The target is a plant O-methyltransferase dimerisation domain-containing protein from Okeania, possibly just one domain of it: MPSPTTLLEAIRGYRISQCIYIAAKLGIADLLKDGEQHSDALASATNTNKDAIYRLLRALASVGIFAETQPHYFQLTPLAAYLQSDVPNCSIKLIQSVT

The starting binder is a nanobody: EVQLVESGGGLVQAGDSLRLSCTASGRTDDIANTAWFRQAPGKEREFVSVIYLLLGPTDYADSVRGRFSISADSAKNTVYLQMNSLKPEDTAVYYCAVAYYDEASKPYNPDGYSHWGQGTQVTVSS

A model of the two together, with the target as the first chain:
């Protein structure tokens, strides 16, 4: 039986999927392979707005894909490896091909 | 507005197991993650484990990886920490903490959490 919590979870999942798609397109997980990075450095490497990239990172950190280790510094989590070479390439290719 | 109650602590011998529970009541909507921290005498509060409730990923401090397991029962608003192969070094007060989605980005730092239980003592004798 659906409930308000179930509907909210579905809506949140859709919004998070869009954020995952953007992060995959920008290659964020690959940029973080060698350790944590400041969000400004990630913005520079992806030619994106600093505030927009920070909000993206915070959204994905809220579901455990990235983690903010100190203000504005982000690192990979075990789940984020799911979006890299440790995951079937078809999952990453599918996300990127939907662009 | 959320209340967190830890339980399951106690005195055990090295090699024993314990299971801690953290039950949330009150405002439980929009909780993004639940984490366990611990504080030994004379030390700062340190990260132990975290579980994210939407997608389910977990993480652990290196000192407990492979021995501790975190899980959630959403029907009971309860998160568990199964602690196996306990060592005297695991002796501490264990705290659970929750972060809501709009503030949940720093899972490993106590400063990333605004809502804490009162703690449960775990003592592991040799």
């Amino acid at each position: 039986m659906p409930s308000p919590t179930t509907l909210l979870e579905a809506i949140r999942g859709y919004r998070i999927s869009q954020c995952i798609y953007i992060a995959a397109k920008l290659g964020i997980a690959d940029l973080l392979k060698d350790g944590e990075q400041h969000s400004d450095a990630l913005a520079s490497a992806t030619n994106t707005n600093k505030d927009a990239i920070y909000r993206l990172l915070r959204a994905l950190a809220s579901v455990g894909i990235f983690a903010e280790t100190q203000p504005h510094y982000f690192q990979l989590t075990p789940l984020a490896a799911y979006l890299q070479s440790d995951v079937p390439n078809c999952s990453i290719k599918l996300i990127q091909s939907v662009t | 507005e959320v209340q967190l109650v830890e339980s399951g602590g106690g005195l055990v011998q090295a090699g024993d197991s314990l299971r801690l529970s953290c039950t949330a009541s009150g405002r439980t909507d929009d909780i993004a993650n639940t984490a366990w921290f611990r504080q030994a005498p004379g030390k700062e509060r340190e990260f132990v484990s975290v579980i994210y409730l939407l997608l389910g990923p977990t993480d652990y401090a290196d000192s407990v990886r492979g021995r501790f397991s975190i899980s959630a029962d959403s029907a009971k608003n309860t998160v568990y920490l199964q602690m196996n192969s306990l060592k005297p070094e695991d002796t501490a007060v264990y705290y659970c903490a929750v972060a809501y989605y709009d503030e949940a980005s720093k899972p490993y730092n106590p400063d990333g959490y605004s809502h804490w239980g009162q703690g449960t003592q775990v003592t592991v004798s040799s």

Residues are numbered sequentially along each chain, not by an antibody scheme. The site is largely helical, with an adjoining loop and strand. The binder's CDR2 loop covers a mostly nonpolar patch that includes target V63, G64, I65, P78 and L79. CDR3 runs past target S62 to A67 and E68, while D30 in CDR1 forms a salt bridge with target R12.

Nothing here is measured: all structures and effects on binding are computed. Each round edits the reference, meaning the best design so far.

## Round 1: A104T

Is A104T beneficial, detrimental or neutral? Strongly detrimental, by prediction. In CDR3, A104 rests against target S62. Threonine adds a branched side chain that may not fit there, but the variant cannot be placed reliably on the target, so crowding is only a guess.

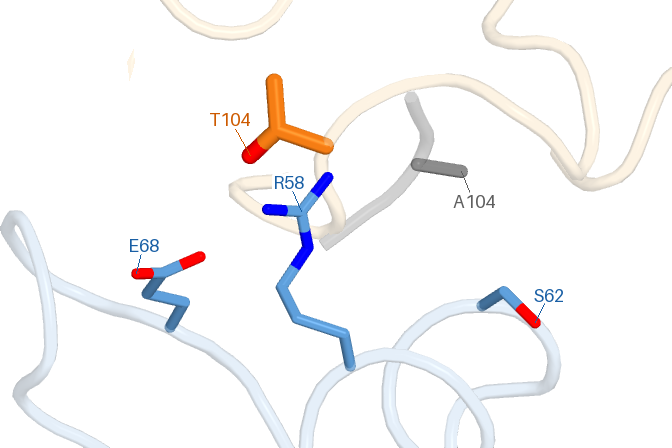
A104T laid onto the earlier design's pose, with the old side chain gray, the new one orange and target R58, S62 and E68 blue. Only one of the repeated predictions is pictured each time, with dashes for its possible hydrogen bonds; the text follows the consensus of the predictions, so the two can differ.

## Round 2: P107L

What is the net effect of P107L? A large predicted loss in binding. P107 in CDR3 lies against target A67, and with leucine no dependable binding arrangement emerges. Proline restricts the backbone, so it may be holding the loop in shape.

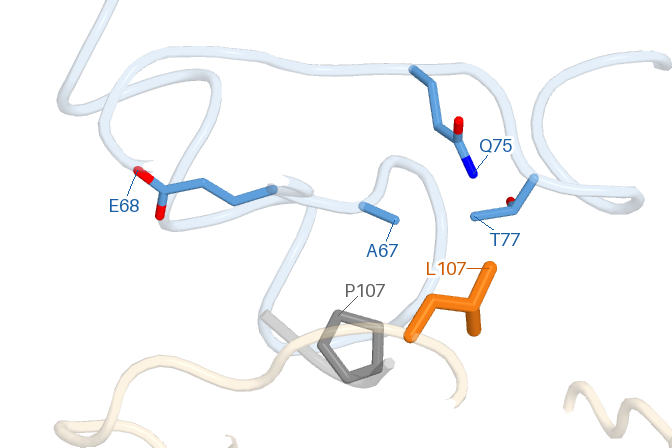
P107L beside target A67, E68, Q75 and T77.

## Round 3: Y101R

Is binding better after Y101R? No, it is predicted to be worse. Y101 in CDR3 contacts target R12 and S62. Arginine would replace an aromatic ring with a positive charge near R12, a plausible penalty, though the variant's placement is uncertain.

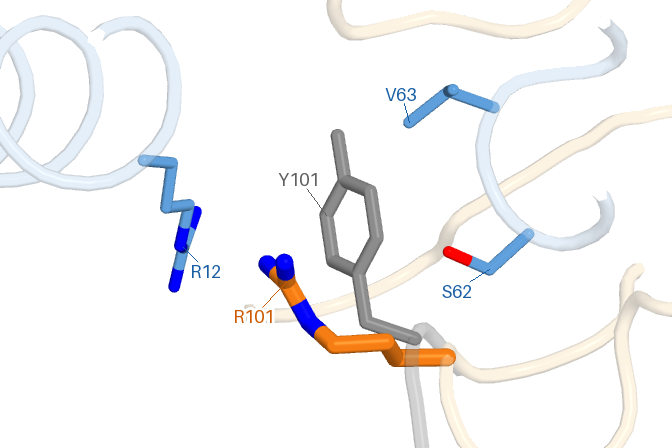
Y101R beside target R12, S62 and V63.

## Round 4: L54F and K106F

Do L54F and K106F together help, harm or change nothing? They help predicted binding, and both enter the reference.

In CDR2, L54 touches only target R12, whereas F54 also reaches E9, G13 and V63. In CDR3, K106 touches target E68, whereas F106 extends along E68, T69, Q70 and P71. The broader packing appears to outweigh some losses: binder Y52 and A104 leave target S62, and binder S105 loses its hydrogen bond to target R58. Neither edit can be credited alone.

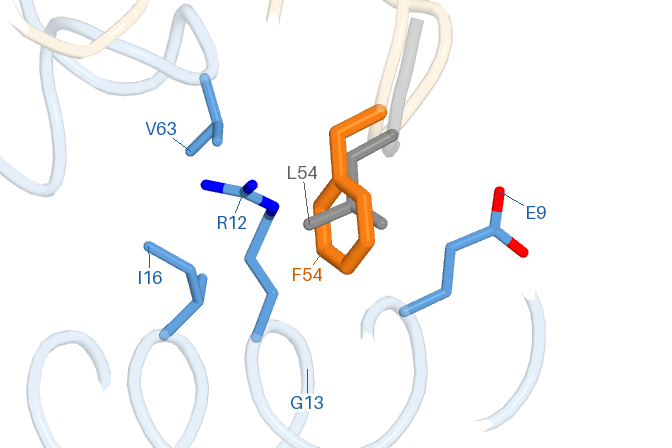
L54F beside target E9, R12, G13, I16 and V63.

## Round 5: A99R

What does A99R do to binding overall? It brings a predicted gain and is carried forward. A99 in CDR3 has no lasting contact with the target, but the much longer arginine donates a hydrogen bond to the backbone of target S62, a likely source of the gain. Binder Y52 also returns to S62 as binder Y101 leaves it, and binder F106 loses target T69.

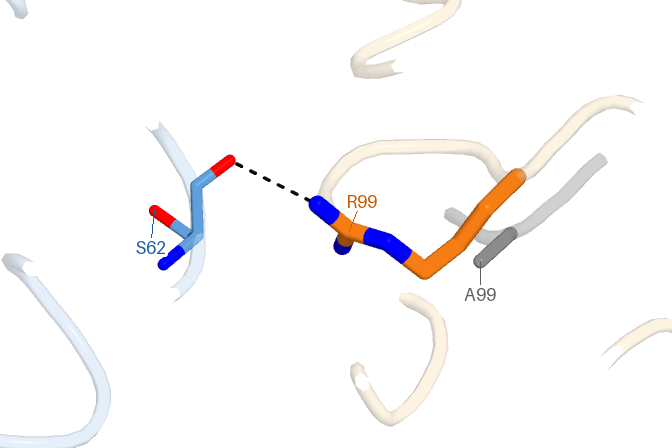
A99R beside target S62.

## Round 6: Y101I

Does Y101I improve binding? No, predicted binding is far worse. Isoleucine touches target R12 as tyrosine does, but the salt bridge from binder D30 to R12 disappears. A flat ring may support that arginine in a way a branched side chain cannot.

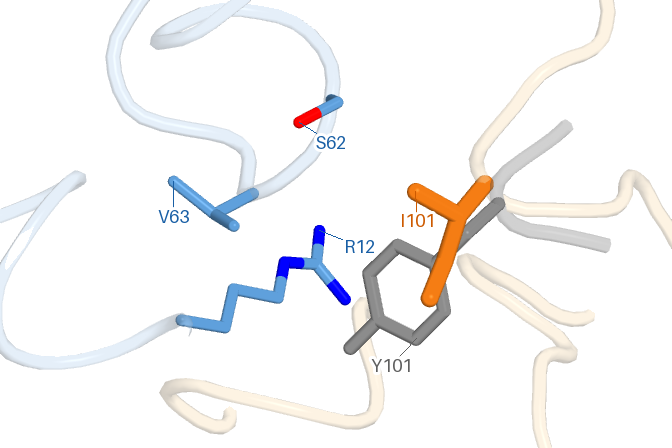
Y101I beside target R12, S62 and V63.

## Round 7: R99H

Which describes R99H: beneficial, detrimental or neutral? Detrimental, as modelled. Histidine loses the hydrogen bond to the backbone of target S62 and finds no stable replacement. It is probably too short to span the gap.

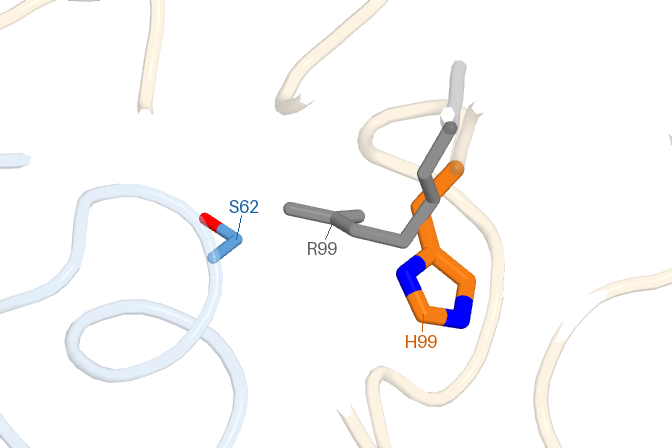
R99H beside target S62.

## Round 8: P57Y and Y108L

What is the net result of pairing P57Y with Y108L? A large loss in computed binding. In CDR2, Y57 contacts target L79, just as proline does. In CDR3, L108 gives up the tyrosine's packing against target A67 and T69.

Binder F54 also loses target E9, and binder D59 loses target P78. Binder Y101 gains target S62 and binder E103 makes a backbone hydrogen bond to target R58, evidently without compensating. Either edit, or both, could be responsible.

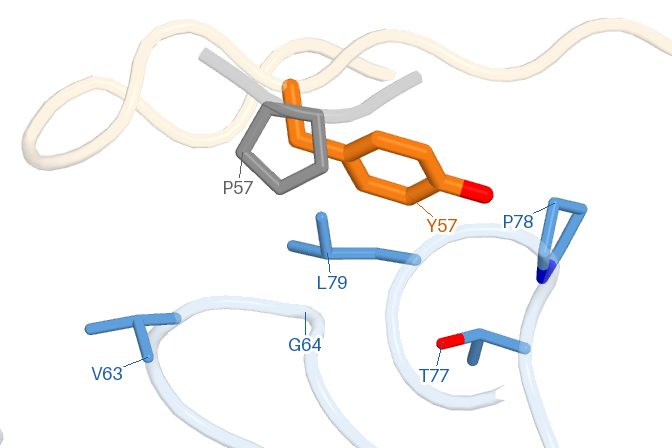
P57Y beside target V63, G64, T77, P78 and L79.

## Round 9: F106R

Is binding stronger with F106R? No, it is expected to be weaker. Arginine keeps the contacts with target E68, Q70 and P71 and adds a salt bridge to E68. Binder S105 also gains packing and a hydrogen bond at target A61, and binder P107 meets target A67. These gains do not explain the loss, though a salt bridge may not repay the cost of stripping water from its charges.

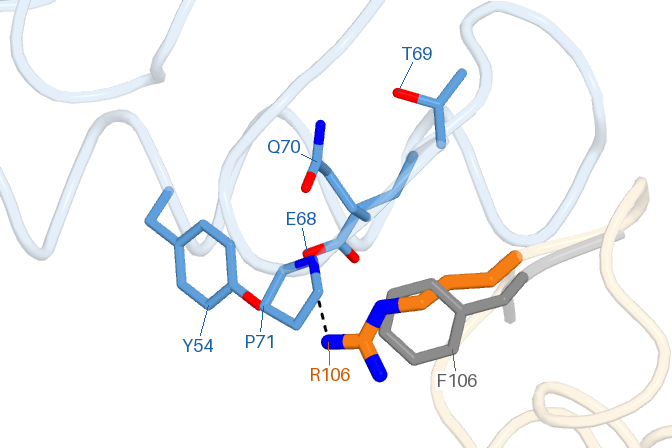
F106R beside target E68, T69, Q70 and P71.

## Round 10: S105P

Is S105P helpful, harmful or neutral? Harmful, by prediction. S105 in CDR3 only grazes target A61 and E68, while proline sits against both and against R58. Despite the added contact, proline may strain the loop or cost it useful hydrogen-bond donors.

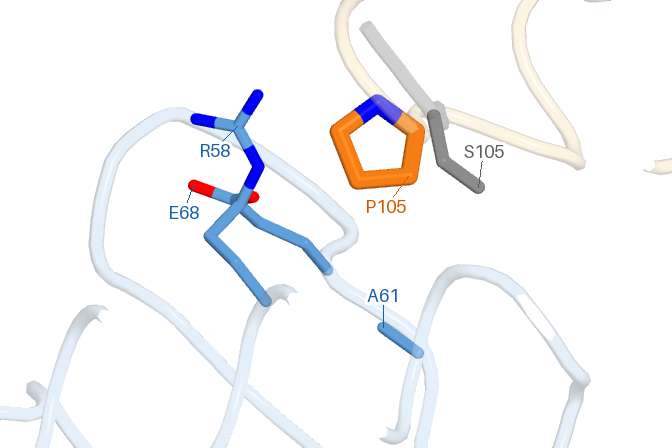
S105P beside target R58, A61 and E68.

## Round 11: A32T

How does A32T change binding on balance? Predicted binding falls sharply. Either side chain at this CDR1 position only brushes target S62. With threonine, however, binder R99 loses its hydrogen bond to S62 and binder D59 loses target P78, suggesting that the extra bulk disturbs the surrounding interface.

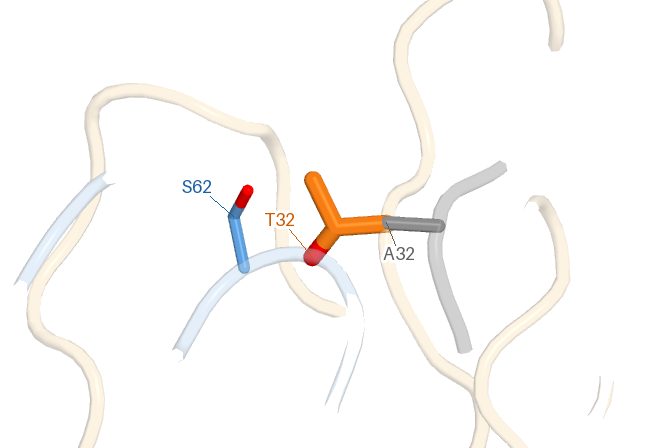
A32T beside target S62.

## Round 12: F54I and F106N

Is binding better after F54I and F106N? No, it is computed to be far worse. The edits remove one ring from target E9, R12, G13 and V63 and another from target E68, Q70 and P71. Lost aromatic packing is a reasonable explanation, but there is no trustworthy structure of the complex, and the two effects cannot be separated.

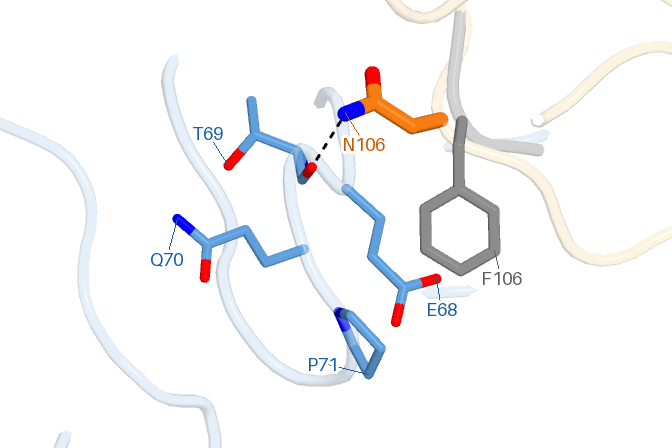
F106N beside target E68, T69, Q70 and P71.

## Round 13: F106L

Would you call F106L beneficial, detrimental or neutral? The prediction is strongly detrimental. Leucine keeps target E68 and Q70 but misses P71, while binder Y101 picks up target S62. Aromatic rings often pack well against proline, so being nonpolar may not be enough here.

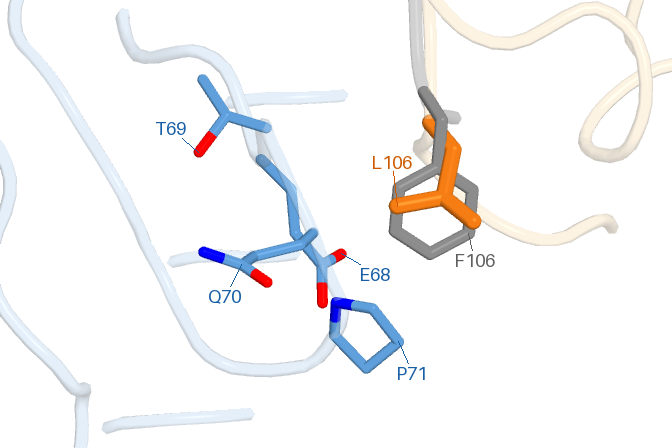
F106L beside target E68, T69, Q70 and P71.

## Round 14: F106Y

What net effect does F106Y have? Essentially none is predicted, and the reference keeps F106. Tyrosine covers the same target residues, E68, Q70 and P71. The shared ring seems to do the work, with the hydroxyl merely tolerated.

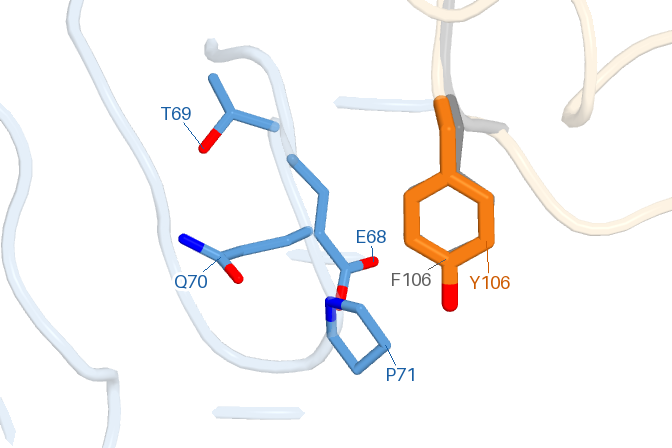
F106Y beside target E68, T69, Q70 and P71.

## Round 15: P57G

Does P57G make binding better? Yes, by prediction, and G57 joins the reference. Proline rests on target L79, which glycine hardly reaches. Binder L55 now packs against L79, as it does in the starting design, while binder Y52 loses target S62. A smaller, more flexible residue may let CDR2 settle more comfortably onto the nonpolar patch.

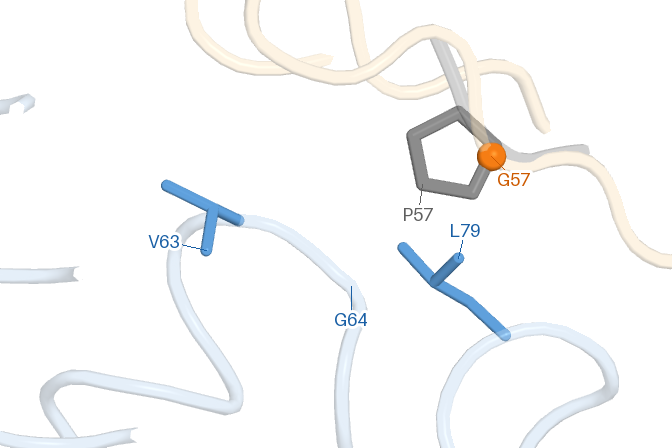
P57G beside target V63, G64 and L79.

## Round 16: F106E

Does F106E help, hurt or make no difference? It hurts modelled binding badly. The ring's packing on target E68, Q70 and P71 gives way to glancing contact with these and T69, although binder Y101 gains target S62. Repulsion between the new glutamate and target E68 may add to the loss.

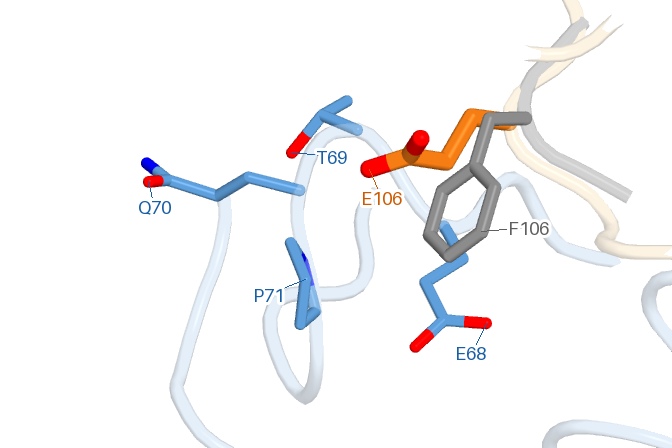
F106E beside target E68, T69, Q70 and P71.

## Round 17: S105M

What is the overall effect of S105M? A net loss in predicted binding. Methionine trades serine's light touch on target A61 and E68 for packing against R58 and S62. These polar partners may be a poor match for a long nonpolar side chain.

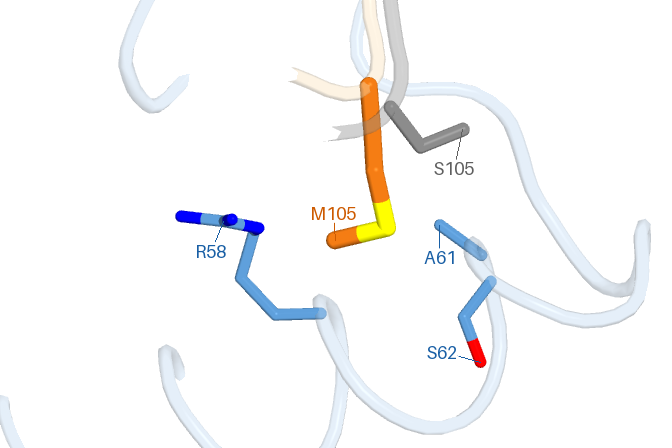
S105M beside target R58, A61 and S62.

## Round 18: Y101H

Is binding better with Y101H? No, it is predicted to be about the same, so Y101 stays. Histidine lies against target R12 as tyrosine does. Taken with the losses for arginine and isoleucine, this suggests that the position prefers an aromatic ring.

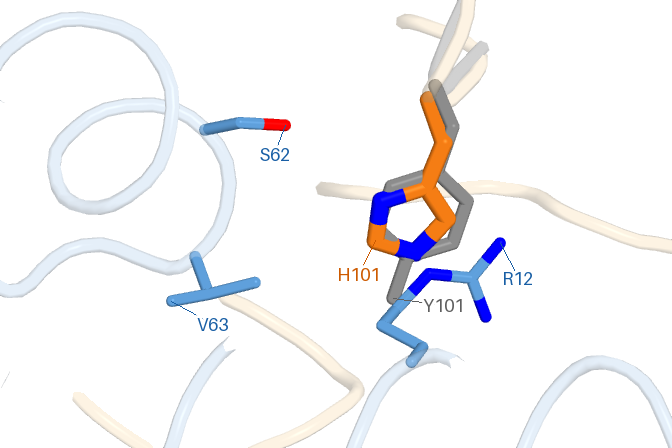
Y101H beside target R12, S62 and V63.

## Round 19: S105V

Is S105V beneficial, detrimental or neutral? Detrimental, as computed. Valine presses against target A61 and S62, whereas serine skims A61 and E68. As with proline and methionine, added packing does not explain the decline. Serine's small size or polarity may matter more.

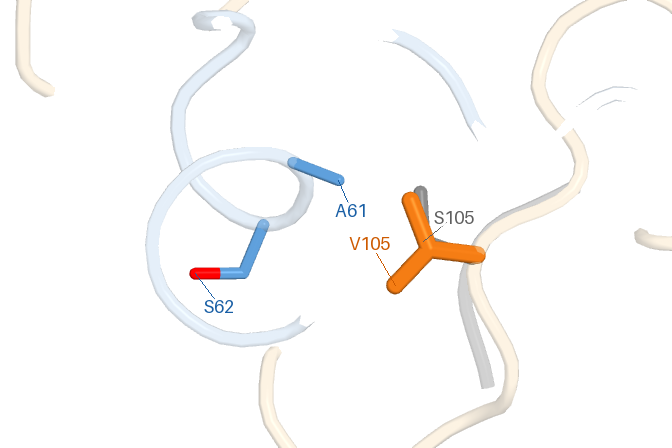
S105V beside target A61 and S62.

## What the target wants

The best design carries L54F, P57G, A99R and K106F: EVQLVESGGGLVQAGDSLRLSCTASGRTDDIANTAWFRQAPGKEREFVSVIYLFLGGTDYADSVRGRFSISADSAKNTVYLQMNSLKPEDTAVYYCAVRYYDEASFPYNPDGYSHWGQGTQVTVSS

It is predicted to bind far better than the starting design, and its interface is modelled with confidence.

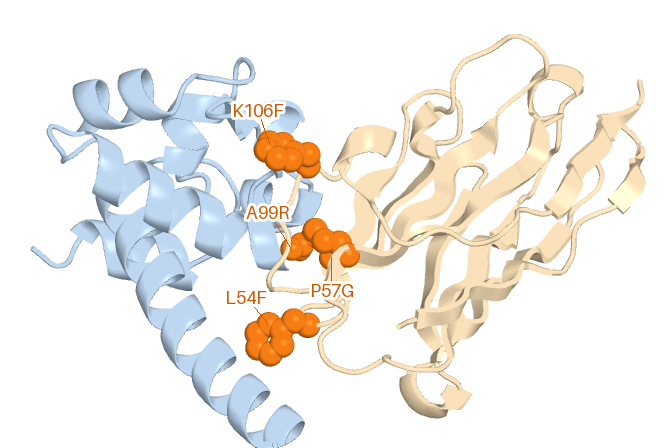
The whole final complex, with the target pale blue, the binder pale orange and the side chains that differ from the start as orange spheres.

The predictions favor aromatic rings spread across the site. Binder position 106 takes phenylalanine or tyrosine against target E68, Q70 and P71, and position 101 takes tyrosine or histidine against target R12. Binder F54 covers target R12, G13 and V63, and binder Y108 covers target A67 and T69, though neither position is tested alone.

They also favor a long hydrogen-bond donor, arginine, at binder position 99 to reach the backbone of target S62. In CDR2, Y52 and L55 cover the patch formed by target V63, G64, I65 and L79, D59 meets target P78, and glycine is preferred at 57.

On the binder, the predictions argue for keeping A32, A104 and S105 small and retaining P107. They argue against replacing the ring at 101 or 106 with a charged or aliphatic side chain, even when the exchange offers a new salt bridge.